# Designing a minibinder against ribosomal protein uL24

The target was large ribosomal subunit protein uL24.

Target sequence: MASRIKKGDQVIVIAGKDKGKQGEIIRIDGHRVVVSNVNIVKRHTKPNPQRGISGGLIDREAPIHVSNIQILNPMTGKGDRVGFKILDDGCKLRIFRSTGEVIGA

Starting binder sequence: GLPPEERVKTLIVDVLDEIGDELPDEVEKMIRENMTDVVEKYADEVADYVNSGEPVKAVELVLRKIGIKDEASIRMVLAAARAIEARR

Structure prediction before any mutation:
């Protein structure tokens, strides 16, 4: 599963309260992902002056399940599936299934 | 560990990642686009199946509540789900 999507991928939310939002994958943790500007929650954060953290209620992206997202195809503006193209040396490139273009090029 | 809803969603995603290319495109699209809403709508029934040790039956419930009519596709998804569960 995680091999299909990677940190830095642009995605669109296809289900849940944030359906329709687009963002970048900040972190992947198993079958959960954190997407920029998606699933914003307020968290009490303890002050930590040594790290420059003043504390209080801070907006943070909370994880969502990978079933809620699809990779965003910039050519179509729509969610898409990840496919693979095998190069002559056996290496795999991720591609957009709808257009065949390489993801991240 | 995982909540029953999340276990079922995770199982379905794993099935689609393994065999989605073998399913009709329309069937895979219906599953991916509707599974979260259906799992939430039928959360009690999903939890009952998962908690009784029958997560593959929860997958079948979800597929049928989504409206998948293609029995061959349902059989493929369920067979893959059983195989994934057997590896755990």
């Amino acid at each position: 599963m995680a091999s299909r999507i990677k940190k830095g991928d642009q995605v669109i939310v296809i289900a849940g309260k944030d359906k329709g939002k687009q963002g970048e994958i900040i972190r992947i943790d198993g079958h959960r992902v954190v997407v920029s500007n998606v699933n914003i929650v307020k968290r009490h954060t303890k002050p930590n002056p040594q790290r420059g953290i003043s504390g209080g209620l801070i907006d943070r992206e909370a994880p969502i399940h990978v079933s809620n997202i699809q990779i965003l195809n910039p050519m179509t503006g729509k969610g898409d599936r990840v496919g693979f193209k095998i190069l002559d040396d056996g290496c795999k490139l991720r591609i957009f299934r709808s257009t065949g273009e390489v993801i991240g090029a | 560990g995982l909540p029953p809803e999340e276990r079922v969603k995770t199982l379905i995603v794993d099935v689609l990642d393994e065999i989605g290319d073998e399913l009709p495109d329309e069937v895979e699209k219906m599953i991916r686009e509707n599974m979260t809403d259906v799992v939430e709508k039928y959360a009690d029934e999903v939890a009952d199946y998962v908690n009784s040790g029958e997560p593959v039956k929860a997958v079948e419930l979800v597929l049928r509540k989504i409206g998948i009519k293609d029995e061959a596709s349902i059989r493929m998804v369920l067979a893959a789900a059983r195989a994934i569960e057997a590896r755990r």

All structures and binding outcomes here were computed, and none was measured.

## Helices 1 and 2 opposite target H65, S67 and R81

Binding was evaluated for D21G with T36N, which together made little predicted difference. Glycine at binder position 21 gave up a salt bridge to target R97. N36, like the threonine, lay against target A15 and hydrogen-bonded to S67, but traded a bond to N68 for one to the S67 backbone. The effects may have been small or may have cancelled. The starting design remained the reference, the best design so far and the basis of the next candidate.

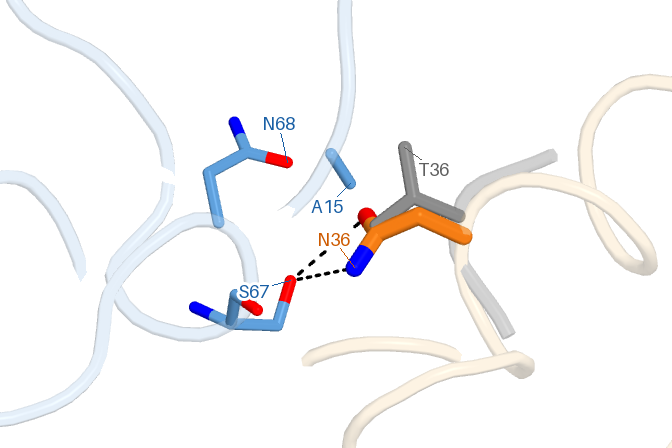
T36N beside target A15, S67 and N68, with the old side chain in gray, the new one in orange and target residues in blue. In every panel, a dashed line is a polar contact in that particular model; the text follows the consensus of the predictions, so the two can differ.

Our model estimated that K9N diminished binding. The lysine, in binder helix 1, had rested against target H65, and the asparagine candidate could not be placed reliably. Asparagine may have been too short to cover the histidine ring as well, and it also lacked lysine's charge.

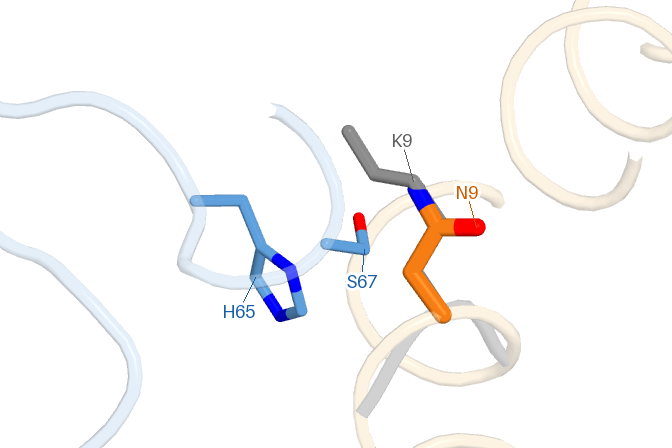
K9N with target H65 and S67.

The binder was altered by E33L, and its predicted grip stayed about the same. In helix 2, glutamate had grazed target I14, while leucine grazed I14 and Q70, apparently burying too little surface to matter. Elsewhere, binder D25 gained a salt bridge to target R81, and binder T36 lost its hydrogen bond to target N68. The mutation was not kept.

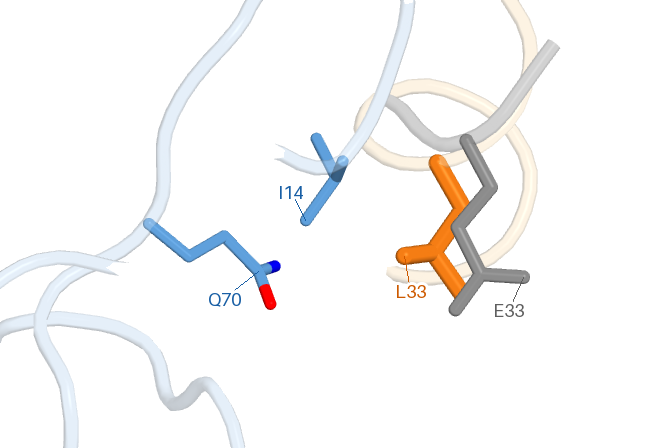
E33L with target I14 and Q70.

K9L and R32D were scored together, and the verdict was a predicted loss. Leucine only brushed target H65 and S67, whereas lysine had packed against H65. Binder position 32 went from glancing contacts with target I14, S67 and R81 to packing against M1 and R81. Among other shifts, binder E28 gained a salt bridge to target R4, and binder V13 left target S67. Neither mutation could be blamed individually.

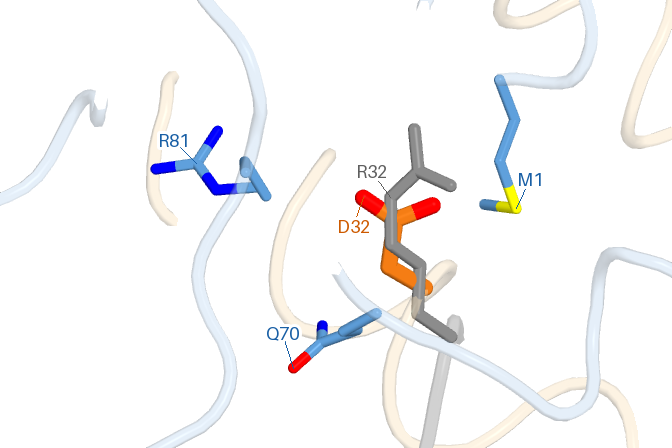
Binder R32D with target M1, Q70 and R81.

Adding V13A to the binder was expected to make binding far weaker. Valine had nestled against target V66 and S67, and with alanine no dependable bound arrangement emerged. Trimming the branched side chain probably removed important hydrophobic packing.

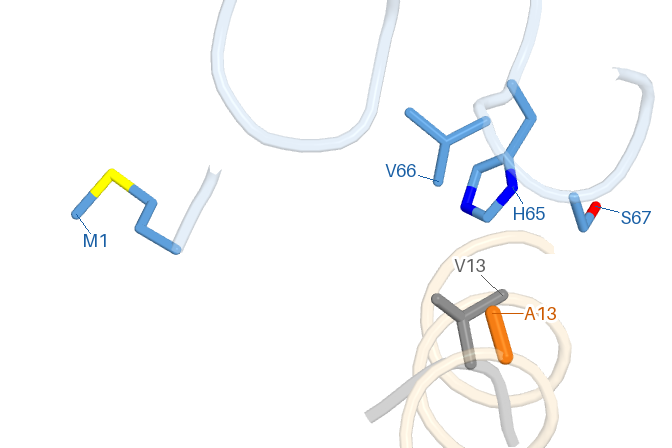
V13A with target M1, H65, V66 and S67.

Binding was evaluated for M35H, which hurt it badly in the prediction. The helix 2 methionine had lain against target S67, and the histidine candidate's placement was uncertain. A rigid, polar ring may have been unable to fit where the flexible, nonpolar chain did.

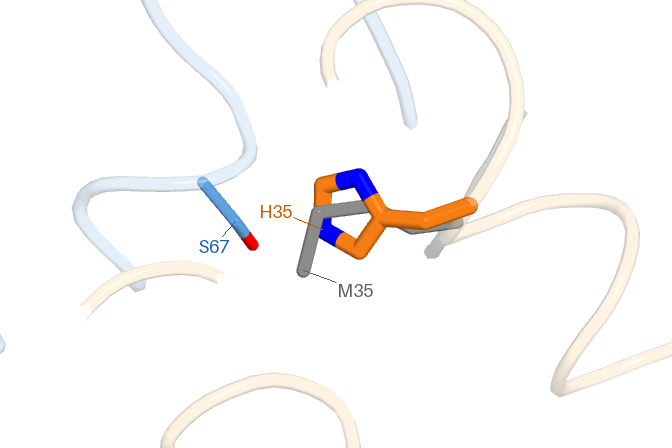
M35H with target S67.

Our model estimated that K9F greatly diminished binding. With lysine's contact to target H65 exchanged for an aromatic ring, the binder found no convincing position. Phenylalanine can stack on histidine, but here it was perhaps too bulky or inflexible.

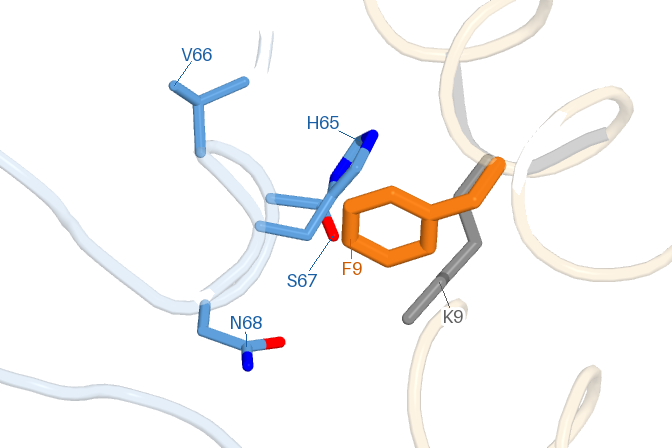
K9F laid onto the reference pose, with target H65, V66, S67 and N68.

The binder was altered by V13Q, and its predicted grip loosened sharply. No trustworthy complex replaced the one in which valine met target V66 and S67. Together with the alanine result, this suggested a need for compact nonpolar bulk that a longer, polar side chain could not supply.

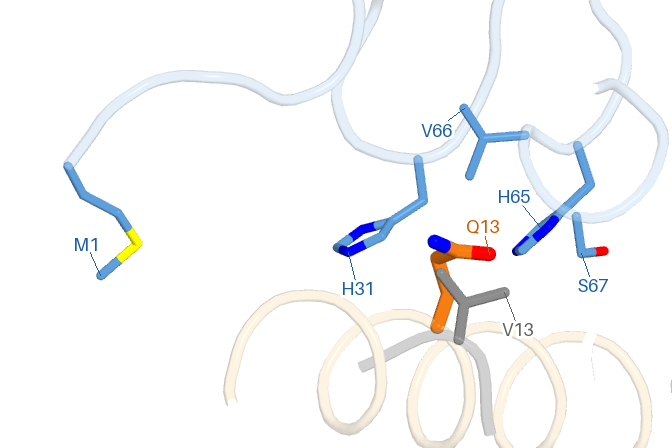
V13Q with target M1, H31, H65, V66 and S67.

When K9S was scored, the verdict was a large predicted loss. The model could not settle on a binding position, and serine offered little to replace the long chain that had covered target H65. Since a small residue fared poorly too, excess bulk could not explain all the losses at binder position 9.

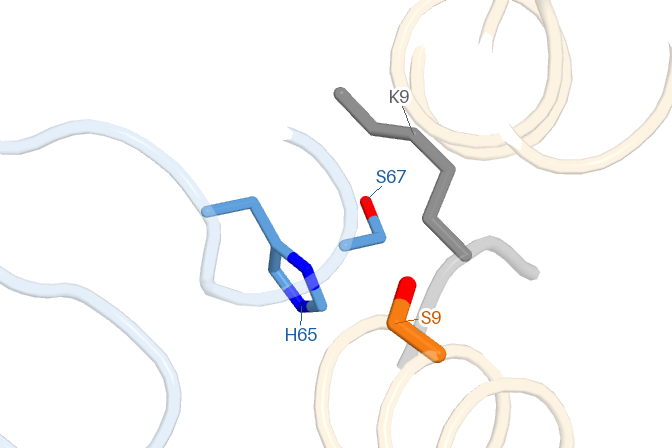
K9S with target H65 and S67.

Adding E28Q was expected to make binding weaker. The helix 2 glutamate had formed a salt bridge with target R81, and the glutamine candidate did not dock reliably. Because the two side chains are close in size and shape, the missing negative charge was the likely cause.

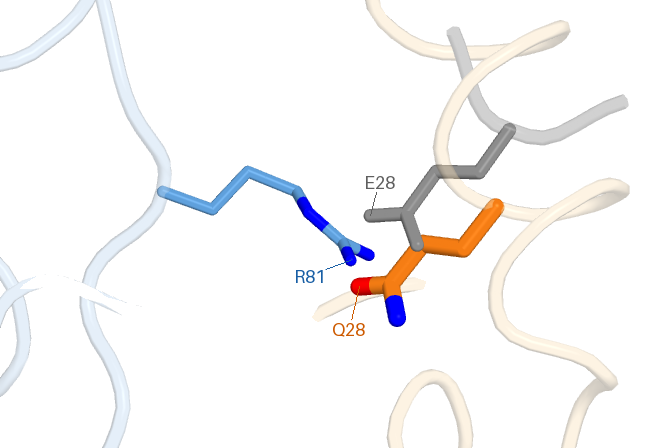
E28Q with target R81.

Binding was evaluated for R32P with V77I, which together neither helped nor hurt appreciably in the prediction. Proline exchanged the binder arginine's faint contacts for packing against target M1, while binder D17 lost its salt bridge to target R4. Position 77, in helix 4, had no lasting target contact before or after. The new packing may have offset the lost bridge or proline's usual cost to a helix. The starting design was still the reference.

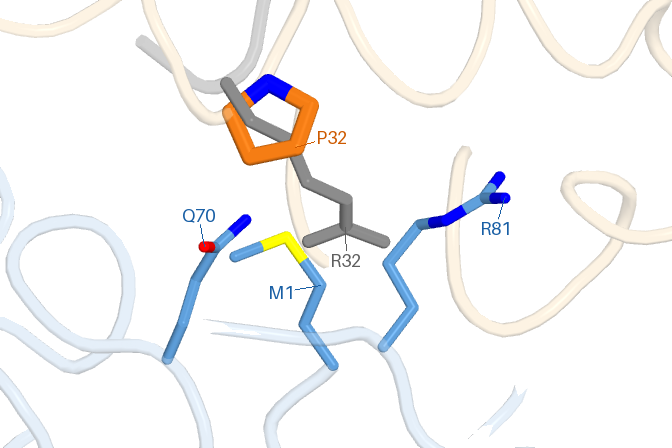
Binder R32P with target M1, Q70 and R81.

## The polar patches at target R32, Q70 and R81

Our model estimated that T10D with E28D boosted binding. D10 kept threonine's packing against target H31 and its hydrogen bond to H65, and added a salt bridge to target R32. D28 preserved the bridge to target R81, consistent with charge mattering there.

Contacts also shifted along helix 1. Binder V13 moved from target S67 to H31, D17 traded its bridge to target R4 for a hydrogen bond to the M1 backbone, D21 picked up target R4, and E6 left target H65. The new charge pair at D10 was a plausible source of the gain, but neither mutation was tested alone. Both entered the reference.

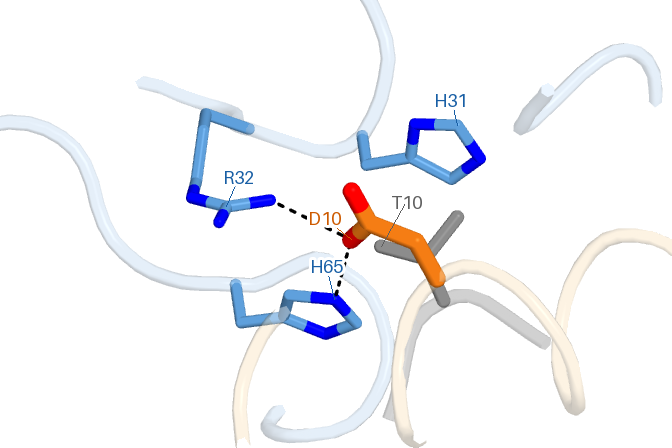
T10D with target H31, R32 and H65.

The binder was altered by E33D, and its predicted grip tightened. Glutamate had only skimmed target I14 and Q70, whereas aspartate hydrogen-bonded to Q70. The shorter chain presumably held its carboxylate at a better distance from the amide, forming a bond that leucine's side chain could not have made. This candidate became the reference.

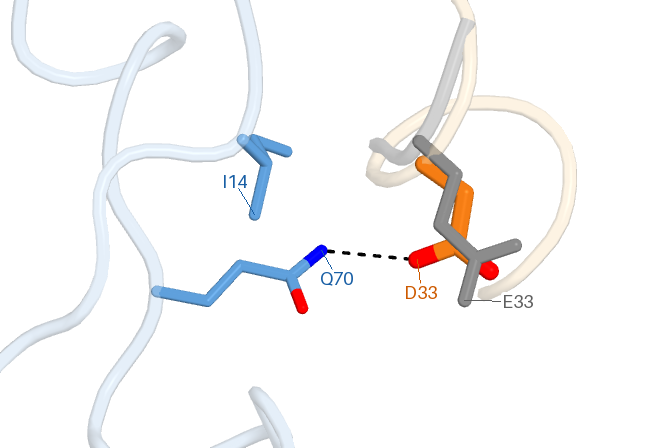
E33D with target I14 and Q70.

R32Q was scored, and the verdict was a predicted gain. In the reference, binder R32 packed against target M1 and R81 but sat near the positive charge of target R4. Glutamine kept the packing without that repulsion. Binder L16 and D17 also settled against target M1, and D17 gained a hydrogen bond to the target A2 backbone. Charge relief with packing intact probably explained the gain. Aspartate and proline had also removed the positive charge, but alongside other mutations and in an earlier reference. R32Q was carried forward.

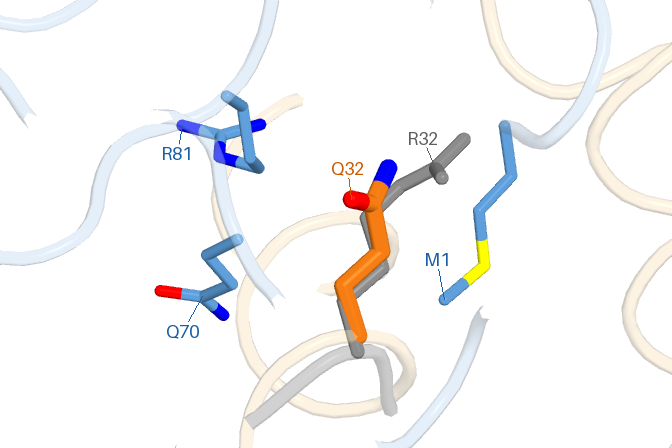
Binder R32Q with target M1, Q70 and R81.

## Helix 1 between target H65 and the target's N-terminus

Adding K9S to the updated reference was expected to make binding weaker. This time serine still packed against target H65, so the contacts did not readily explain the loss. The penalty was milder than in the starting design, perhaps because the rest of the interface now held the binder in place.

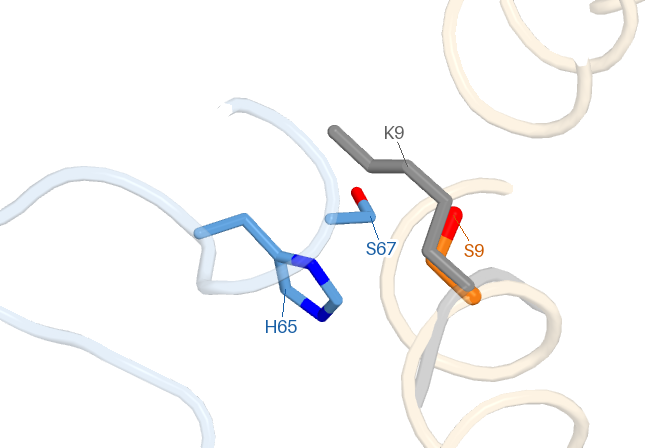
K9S with target H65 and S67.

Binding was evaluated for K9E with L16T, which hurt it severely in the prediction. Binder K9 had leaned on target H65 and L16 on target M1, and the candidate had no reliable bound structure. The charge reversal, the smaller and more polar residue at position 16, or both could have been responsible.

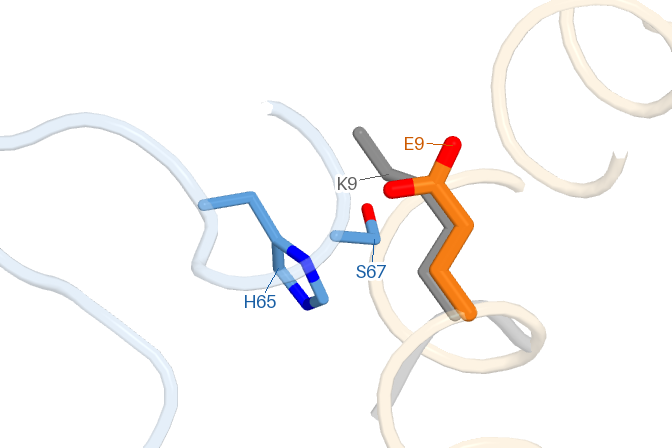
K9E laid onto the reference pose, with target H65 and S67.

Our model estimated that D17P greatly diminished binding. Aspartate had packed against target M1 and hydrogen-bonded to the backbone of M1, A2 and S3, as well as to the S3 side chain. Proline merely grazed target R4. Binder V13 and L16 also lost target M1, and D21 lost its bridge to target R4. Proline could not replace those hydrogen bonds and may also have distorted helix 1.

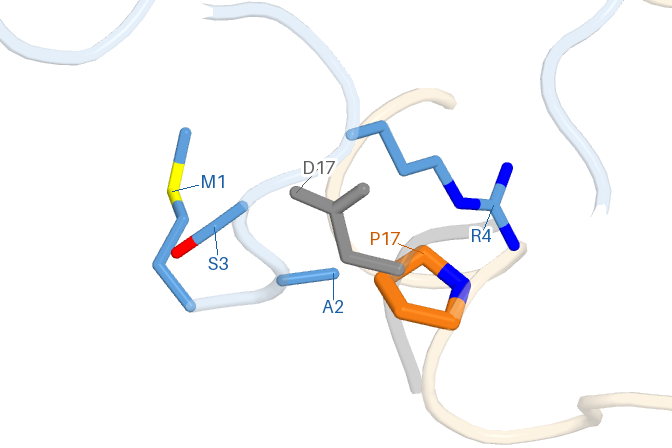
D17P with target M1, A2, S3 and R4.

The binder was altered by E6W, and its predicted grip loosened. Tryptophan lay against target R32 and H65 but sacrificed glutamate's salt bridge to that arginine. The added surface seemed to be worth less than the charge pair, and the reference was unchanged.

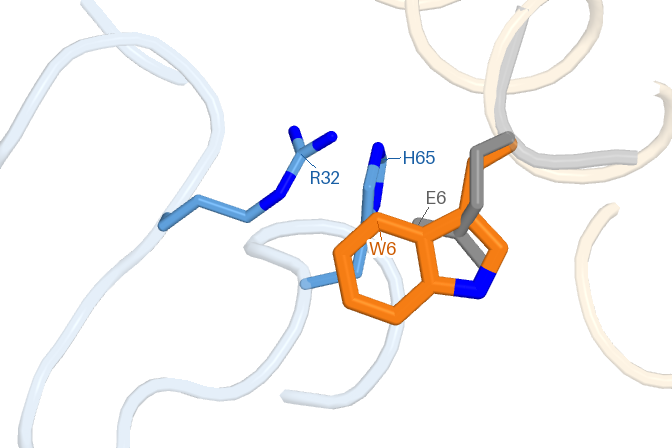
E6W with target R32 and H65.

## The interface as a whole

The best design carried T10D, E28D, R32Q and E33D. Its predicted binding was far better than that of the starting design, and its interface was modelled with confidence.

Final binder sequence: GLPPEERVKDLIVDVLDEIGDELPDEVDKMIQDNMTDVVEKYADEVADYVNSGEPVKAVELVLRKIGIKDEASIRMVLAAARAIEARR

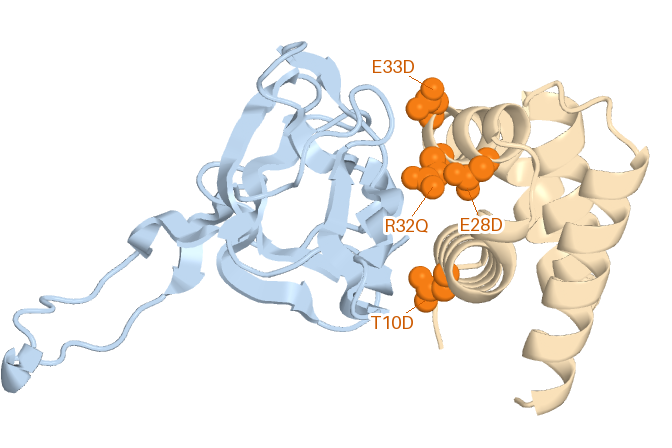
The final complex, with the target in pale blue, the binder in pale orange and side chains that differ from the start as orange spheres.

The predictions favored acidic binder residues opposite the target's arginines: E6 and D10 for target R32, D21 for R4 and R97, D25 for R81 and R97, and D28 for R81. Not every bridge was shown to be necessary, since D21 was removed in an early paired candidate with little net effect. Short polar side chains supplied hydrogen bonds, with binder D17 holding the target's N-terminus, D33 reaching target Q70, D14 meeting target H31 and T36 meeting target S67.

For packing, the predictions favored lysine at binder position 9 against target H65, compact nonpolar valine at 13 against target M1, H31 and V66, and flexible methionine at 35 against target M1 and S67. Hydrophobic L16 and neutral Q32 on the binder also cradled target M1.

They argued against replacing binder K9, shrinking V13 or making it polar, and putting a polar ring at position 35. They also disfavored losing the negative charge at binder position 6 or 28, placing proline at 17, and leaving a positive charge at 32 beside target R4.